# Reshaping a minibinder for a Lapidilactobacillus GAF domain protein

The target, a GAF domain-containing protein from Lapidilactobacillus: MDEIILQQFDEIFSDPEYQTDNAVAILANSSALINQLVPDLNWAGFYLWHQEKQQLELGPFQGKIACSTIASATGVCGTAYAEQRPVRVANVHEFAGHIACDAATDSELVIPLTFGDQRIGVLDLDSPKLDRFSERDQTILVQLAAKIATLLTRTASTPNLTHD

The starting binder, a 70-residue miniprotein: QYVDYDAFSDWDKFLFELLLKRVRREIEAAAEARGIDRSDEAIADEADRFLYSLTVEQVFDLIAGKSVDQ

Here is the predicted structure of the unmutated complex.
Amino acid sequence: MDEIILQQFDEIFSDPEYQTDNAVAILANSSALINQLVPDLNWAGFYLWHQEKQQLELGPFQGKIACSTIASATGVCGTAYAEQRPVRVANVHEFAGHIACDAATDSELVIPLTFGDQRIGVLDLDSPKLDRFSERDQTILVQLAAKIATLLTRTASTPNLTHD
Amino acid sequence: QYVDYDAFSDWDKFLFELLLKRVRREIEAAAEARGIDRSDEAIADEADRFLYSLTVEQVFDLIAGKSVDQ
Repeated sequence: MDEIILQQFDEIFSDPEYQTDNAVAILANSSALINQLVPDLNWAGFYLWHQEKQQLELGPFQGKIACSTIASATGVCGTAYAEQRPVRVANVHEFAGHIACDAATDSELVIPLTFGDQRIGVLDLDSPKLDRFSERDQTILVQLAAKIATLLTRTASTPNLTHD
Repeated sequence: QYVDYDAFSDWDKFLFELLLKRVRREIEAAAEARGIDRSDEAIADEADRFLYSLTVEQVFDLIAGKSVDQ
């Protein structure tokens, strides 16, 4: 059921109207797609790595006002980026160093947005429900993050997206 | 069983319109590869005839990237 998001992502971003080399547009529409298809979220979006400042900075998202920056290796997002693996938190109130940008959030899933050696940032999903994200949800969303990272990296060098 | 556009949800209408645009591009590319000049209207009519002849299951198979022999 959740796997349909992968096929719908490909159908959307292969259409000439949505195919673009604009990273903001890719991330904004990816956030909108996730928020449309994944129930019970209060936030879905991206934090992007700023190499000179050594911090995550707010990118495109769906939801309420969020923190503008996340210090290196802090919170769920900083941990996922630093360790380069998904961090799935059943209860954010039990996570040491959790950054509470939205008091309504009870669970969180953060996935690195990385292509090869290109560490772009993180995909961050928040829910007001405890233990909202399953291992299956994580597996599917890891694949989606990989597709997004591929688009962002390919548009930097090649605007043409081929998929058959 | 067969495609009924008005019965689709708003999201499925959106996806069907994307698929329709893809099928039109495929028909146009095939015509160009064969040296056949076709009007936009003729391409649109062929795409409509193709998609509206399918079952709903076949439409969503095409959206999922599965091949349907044409």

The site takes in the target's helical residues I4, Q7, Q8, E11, I12, S14, L33, Q36 and L37, and a loop running through D15, P16, E17 and Y18. The binder faces it with helices 1 and 3. All structures and outcomes here are computed, so real binding may differ.

## 1. L15H/L18Q

In binder helix 1, L15 rests on target Q8, and L18 on E11, I12, D15 and Y18. Is L15H/L18Q predicted to bind better or worse than the starting design?

Far worse, with no reliable placement on the target. Both swaps put polar groups where leucines cover the site, and either could be responsible.

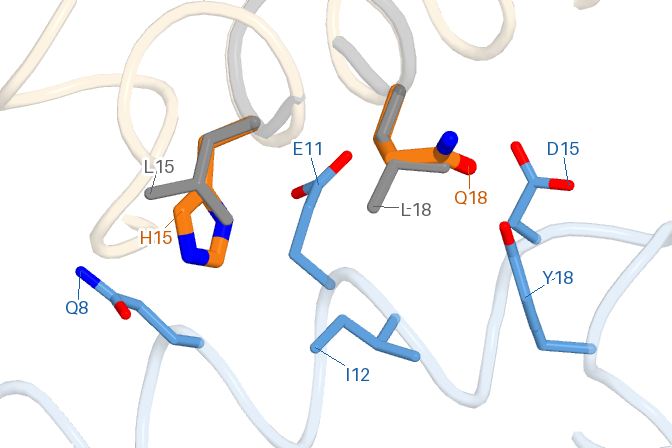
L15H/L18Q overlaid on the earlier pose near target Q8, E11, I12, D15 and Y18, with old side chains gray, new ones orange and target residues blue. The close-ups each come from a single predicted structure, whose polar contacts are dashed; a bond that most other predictions lack is treated as absent in the text.

## 2. R22H/R25A

Further along helix 1, R22 forms a salt bridge with target E11, while R25 bridges to D15 and leans on P16. How would binding shift with R22H/R25A?

It would likely weaken sharply, and the complex becomes uncertain. A mostly neutral histidine and a tiny alanine probably cannot stand in for arginines at these acids.

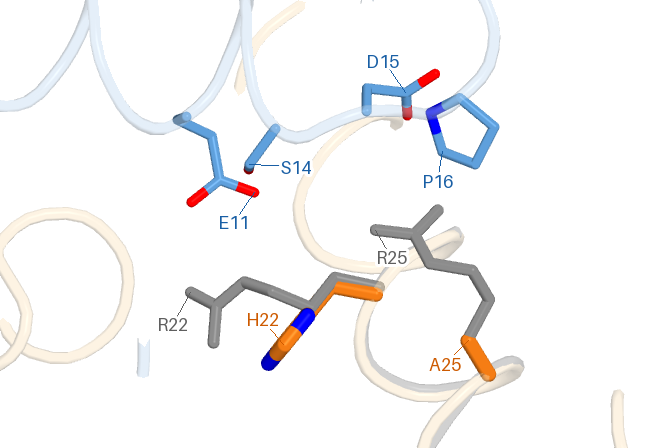
R22H/R25A overlaid on the earlier pose near target E11, D15 and P16.

## 3. W11N/R22K

Binder W11, in helix 1, hydrogen-bonds to target Q8 and lies against I12, L33, Q36 and L37; R22 pairs with E11. Is W11N/R22K an improvement?

No, it is a large predicted step backward, without a dependable pose. Lysine keeps the charge, so losing the broad ring is the likelier cause, though the swaps are not separated.

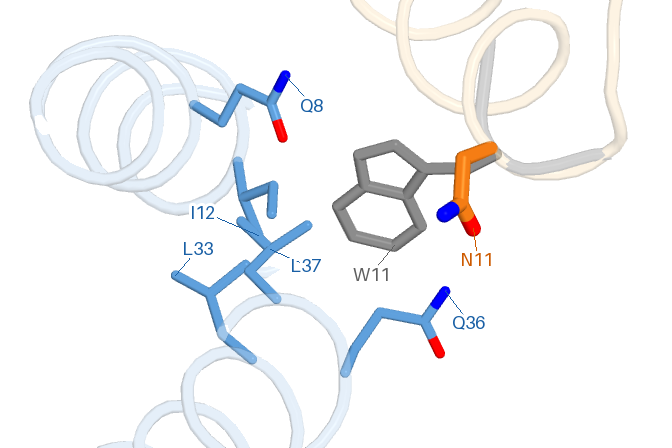
W11N overlaid on the earlier pose among target Q8, I12, L33, Q36 and L37.

## 4. F14E/I63N

Binder F14, in helix 1, sits against target I12 and Y18, and I63, in helix 3, against E11. Is predicted binding lower or higher after F14E/I63N?

Much lower, and no convincing complex emerges. Both swaps remove nonpolar surface, and the glutamate may also be repelled by this acidic site.

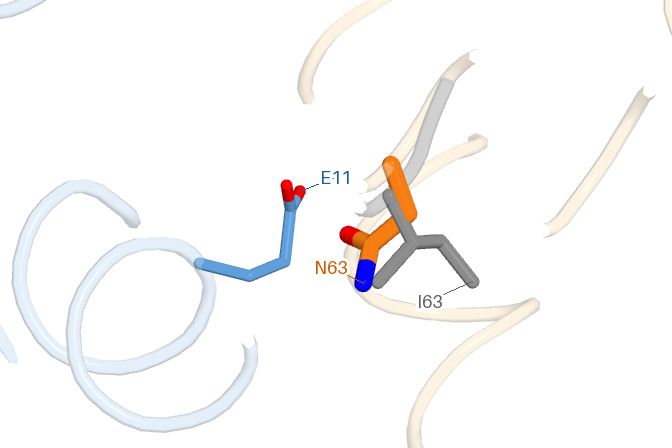
I63N overlaid on the earlier pose beside target E11.

## 5. L15V

The binder's L15 contacts target Q8. Is L15V predicted to be the better binder?

Yes, and it becomes the best design so far. Valine meets the same Q8, so the contacts do not explain the gain.

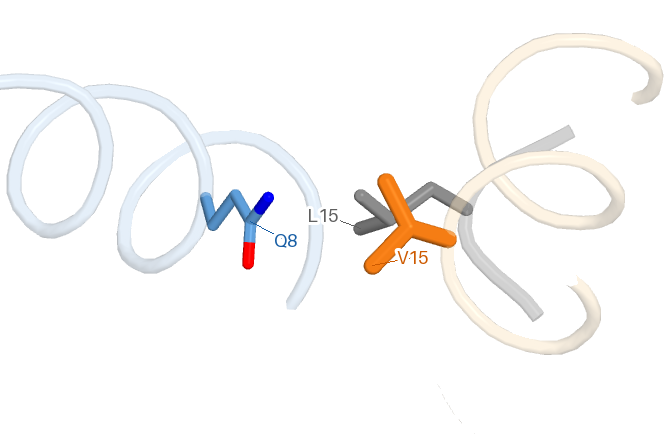
L15V beside target Q8.

## 6. K21R/I63M

Binder K21, in helix 1, forms salt bridges with target D15 and E17, while I63 now only grazes I4, Q7 and Q8. Is K21R/I63M tolerated without loss of affinity?

Yes, predicted affinity even improves, and both swaps are kept. R21 bridges to D15 alone, and M63 just brushes Q7. Arginine may pair more snugly with the aspartate, but the contacts show no clear reason to credit either swap.

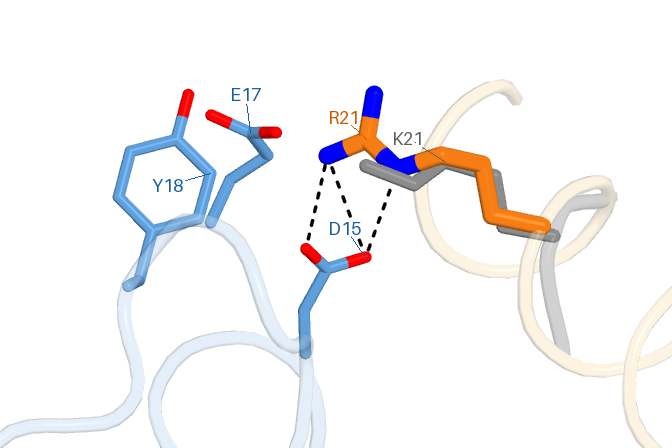
K21R near target D15, E17 and Y18.

## 7. W11T

Binder W11 spans target I12, L33, Q36 and L37 and hydrogen-bonds to Q8. Would W11T bind better or worse than the best design so far?

Worse; predicted binding drops. T11 hydrogen-bonds to Q36 and touches L37. Binder D12 gains a hydrogen bond to Q8 and V15 reaches target E11 and I12, while R22 stops packing against E11. These adjustments apparently cannot replace the ring's coverage of the nonpolar patch.

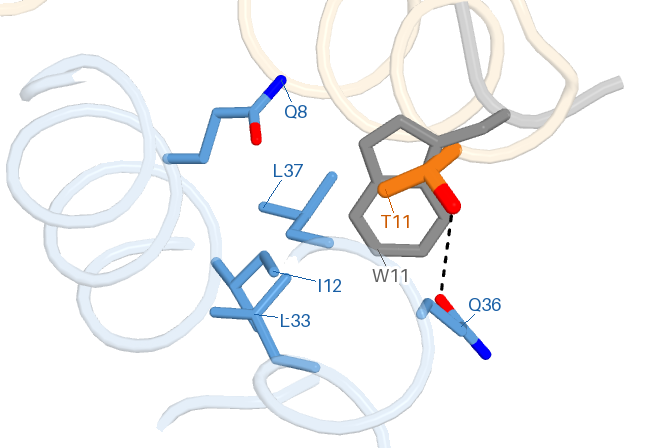
W11T among target Q8, I12, L33, Q36 and L37.

## 8. W11V/R25L

Binder W11 covers the patch around target L33, and R25 holds D15 and P16. What would W11V/R25L do to binding?

It would probably weaken it greatly, leaving no trustworthy pose. Valine is nonpolar but likely too small for the patch, and leucine cannot form a salt bridge.

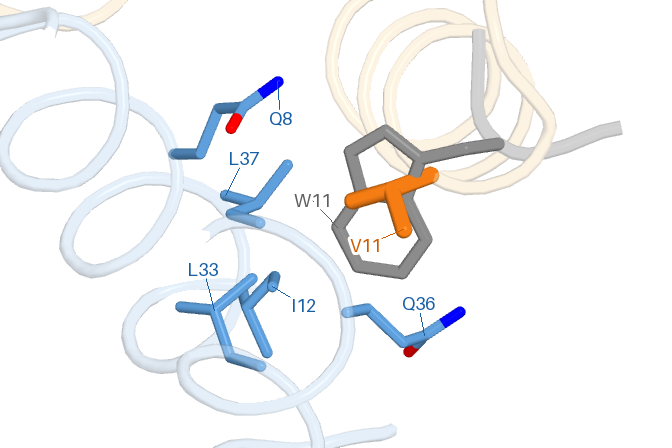
W11V with target Q8, I12, L33, Q36 and L37.

## 9. R22E/A64L

Binder R22 lies along target E11 and pairs with its charge; A64, in helix 3, skims Q7. Does R22E/A64L improve on the best design so far?

No, it is a major predicted setback, and its placement is uncertain. Setting one glutamate against another plausibly causes repulsion, though the bulkier leucine could also interfere.

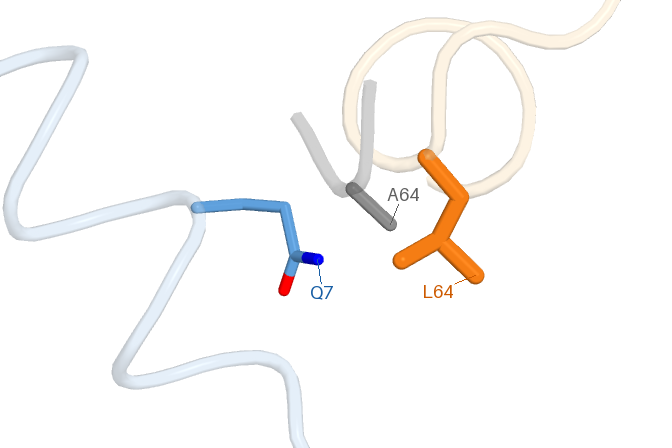
A64L overlaid on the earlier pose beside target Q7.

## 10. L19I

Binder L19, in helix 1, only brushes target E11. Is binding lower or higher after L19I?

Neither; the prediction is essentially the same, and the swap is set aside. I19 sits more firmly against E11, apparently adding too little to matter here.

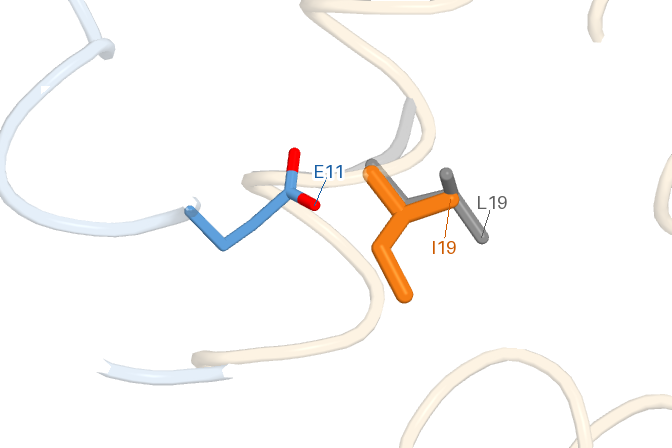
L19I beside target E11.

## 11. V15L/R22Y/R25H

Binder V15 touches target Q8, R22 pairs with E11, and R25 with D15. Is V15L/R22Y/R25H predicted to be the better binder?

No, it is predicted far worse, with no settled pose. The starting design docks with leucine at 15, so suspicion falls mainly on losing the arginines.

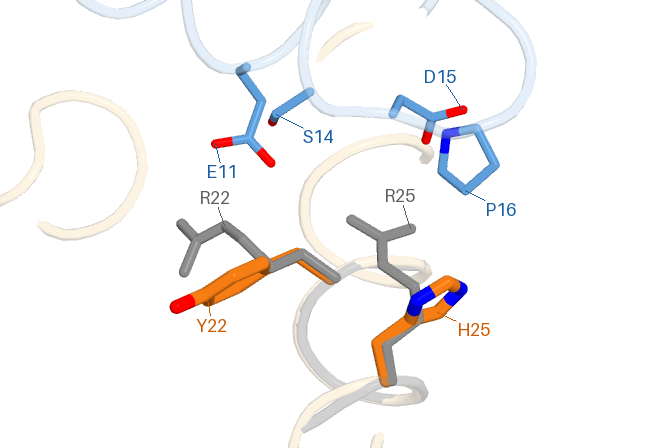
R22Y/R25H overlaid on the earlier pose near target E11, D15 and P16.

## 12. L19I/D45A

Binder L19 grazes target E11, and D45, in helix 2, has no lasting contact with the target. Does affinity hold up under L19I/D45A?

Yes, predicted affinity is about unchanged, and the mutant is not adopted. I19 again settles against E11, while A45 stays off the interface, which probably explains why it adds nothing.

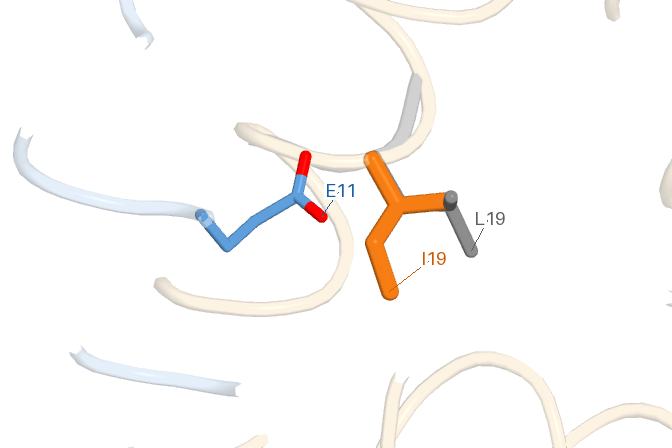
L19I next to target E11.

## 13. V15M/D61N

Binder V15 rests on target Q8, and D61, in helix 3, makes no steady target contact. Would V15M/D61N bind better or worse?

Better, by prediction, and both swaps carry forward. M15 reaches E11 and I12 as well as Q8, while N61 stays clear. The longer, flexible side chain may fill the interface better, but shedding a negative charge near an acidic target could help too.

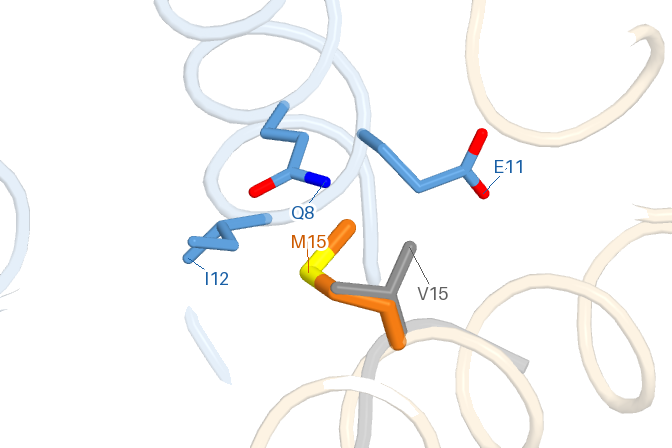
V15M against target Q8, E11 and I12.

## 14. L19I/E28R/F60W

Binder L19 lightly touches target E11; neither E28 in helix 1 nor F60 in helix 3 contacts the target steadily. How would binding shift with L19I/E28R/F60W?

It would probably strengthen, and this becomes the best design so far. I19 presses on E11, W60 skims Q7, and R28 makes no lasting contact. Binder M63 now packs against I4, Q7 and Q8, while A64 leaves I4. Since L19I was neutral earlier, a reseated helix 3 or the more positive charge may matter, but no swap is isolated.

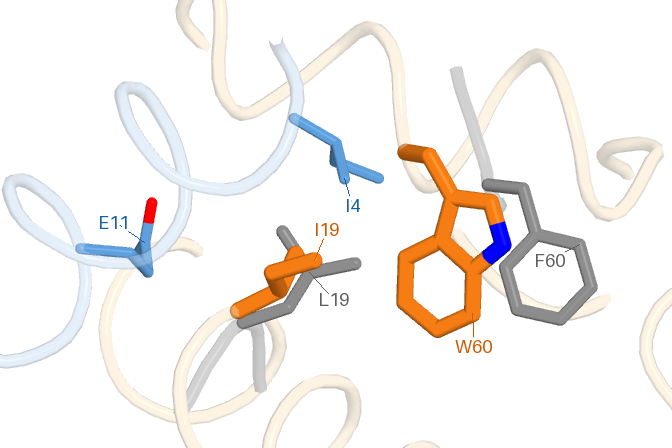
L19I/F60W with target I4 and E11.

## 15. R25Y

Binder R25 forms a salt bridge with target D15 and lies against P16. Is R25Y an improvement?

No, predicted binding falls steeply. Y25 finds no steady contact, and extra packing of binder W11 on Q8 and R21 on D15 does not compensate. This lone swap suggests that the loop needs arginine's charge and reach, in line with every earlier replacement here.

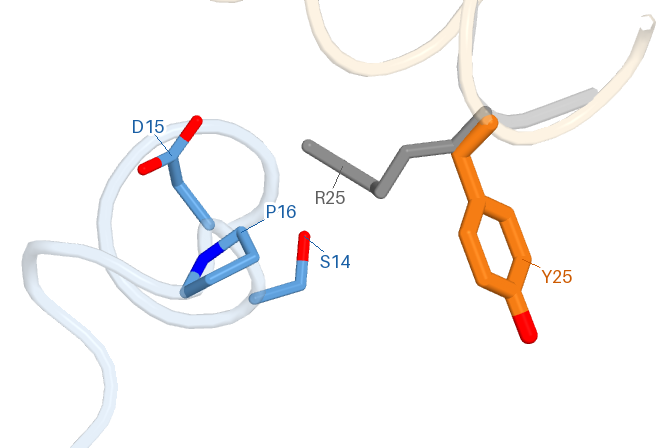
R25Y near target S14, D15 and P16.

## 16. L18Q/R22L/R25L

Binder L18 nestles among target E11, I12, D15 and Y18, while R22 and R25 pair with E11 and D15. Does L18Q/R22L/R25L lower or raise predicted binding?

It lowers it greatly, and no reliable complex forms. The mutant puts a polar group in a packing position and nonpolar ones opposite acids, so each swap could contribute.

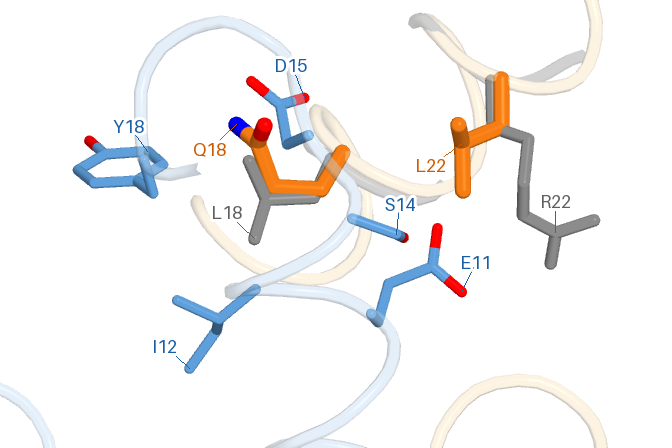
L18Q/R22L overlaid on the earlier pose near target E11, I12, D15 and Y18.

## 17. W11R/W60M

Binder W11 bonds to target Q8 and covers I12, L33, Q36 and L37; W60 grazes Q7. Is W11R/W60M predicted to bind more tightly?

No, far less tightly. R11 keeps the Q8 hydrogen bond but packs only against L37, suggesting that this bond alone is insufficient. M60 loses touch with the target and M63 loses its packing on I4, Q7 and Q8, so both swaps may matter.

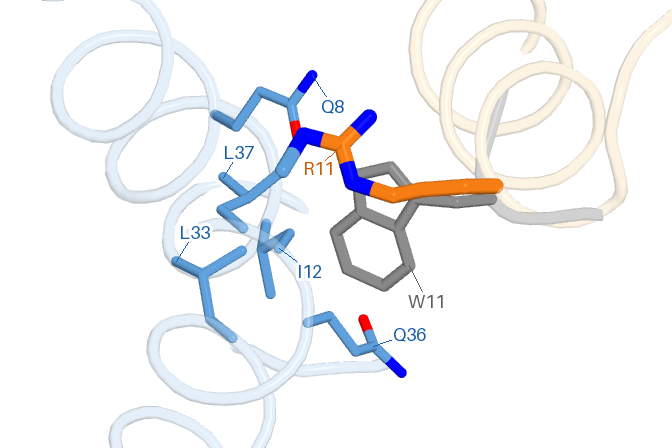
W11R among target Q8, I12, L33, Q36 and L37.

## 18. R21H/R25I/A64L

Binder R21 and R25 both bridge to target D15, and A64 brushes Q7. Is R21H/R25I/A64L tolerated?

No, much of the predicted affinity is lost, and the pose is uncertain. D15 is probably left without its positive partners, which obscures any effect of A64L.

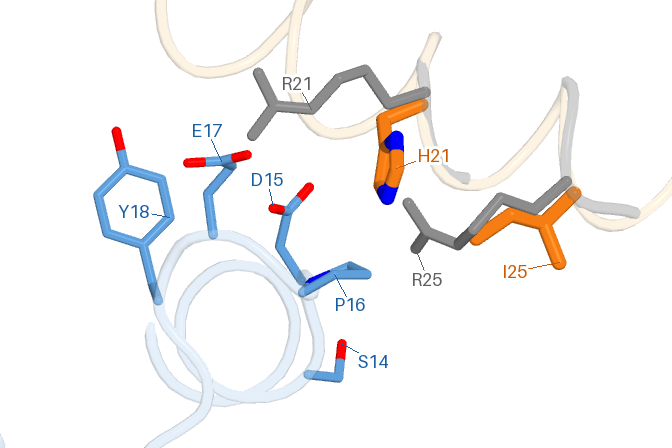
R21H/R25I overlaid on the earlier pose near target D15, P16, E17 and Y18.

## 19. I19M

Binder I19 presses against target E11. Would I19M bind better or worse than the best design so far?

Worse; predicted binding drops, and isoleucine stays. M19 only skims E11, and binder M63 loses its packing on I4, Q7 and Q8. Leucine also touches E11 lightly without an earlier penalty, so the shift at helix 3 may be the larger cost.

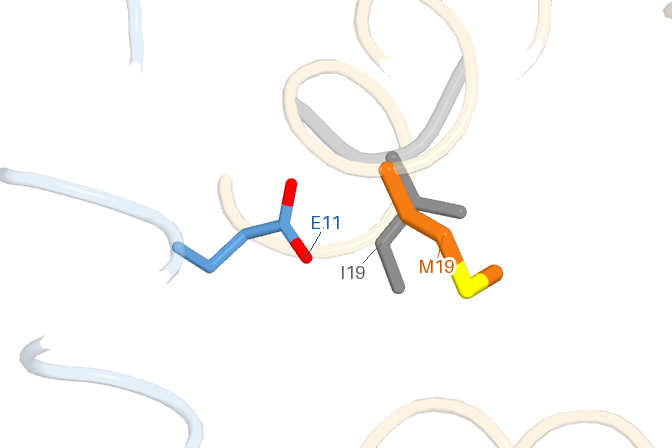
I19M beside target E11.

## What does this target want from a binder?

The overall best is mutant 14, which carries L15M/L19I/K21R/E28R/F60W/D61N/I63M relative to the start. It is predicted to bind far better, with a confidently modelled interface.

Its sequence: QYVDYDAFSDWDKFMFELILRRVRREIRAAAEARGIDRSDEAIADEADRFLYSLTVEQVWNLMAGKSVDQ

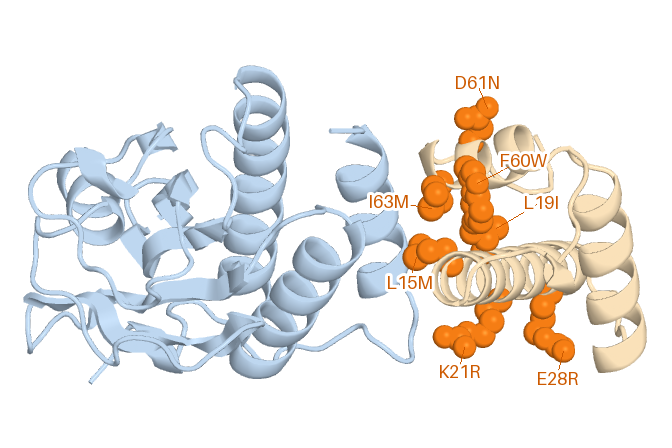
The final complex, with the target pale blue, the binder pale orange and side chains that differ from the start as orange spheres.

The predictions favor a helix 1 that is nonpolar at one end of the site and positive at the other. Binder position 11 does best with tryptophan, covering target I12, L33, Q36 and L37 while bonding to Q8. F14 and L18 cover I12 and Y18, M15 spans Q8, E11 and I12, and I19 meets E11. Arginines at 21 and 25 pair with target D15, and R22 with E11. From helix 3, M63 lies across I4, Q7, Q8 and E11.

The clearest evidence, from single swaps, argues against shrinking W11, replacing R25 or putting methionine at 19. The predictions also disfavor polar residues at 14 and 18 and loss of positive charge at 21 and 22, although those changes only appear alongside others.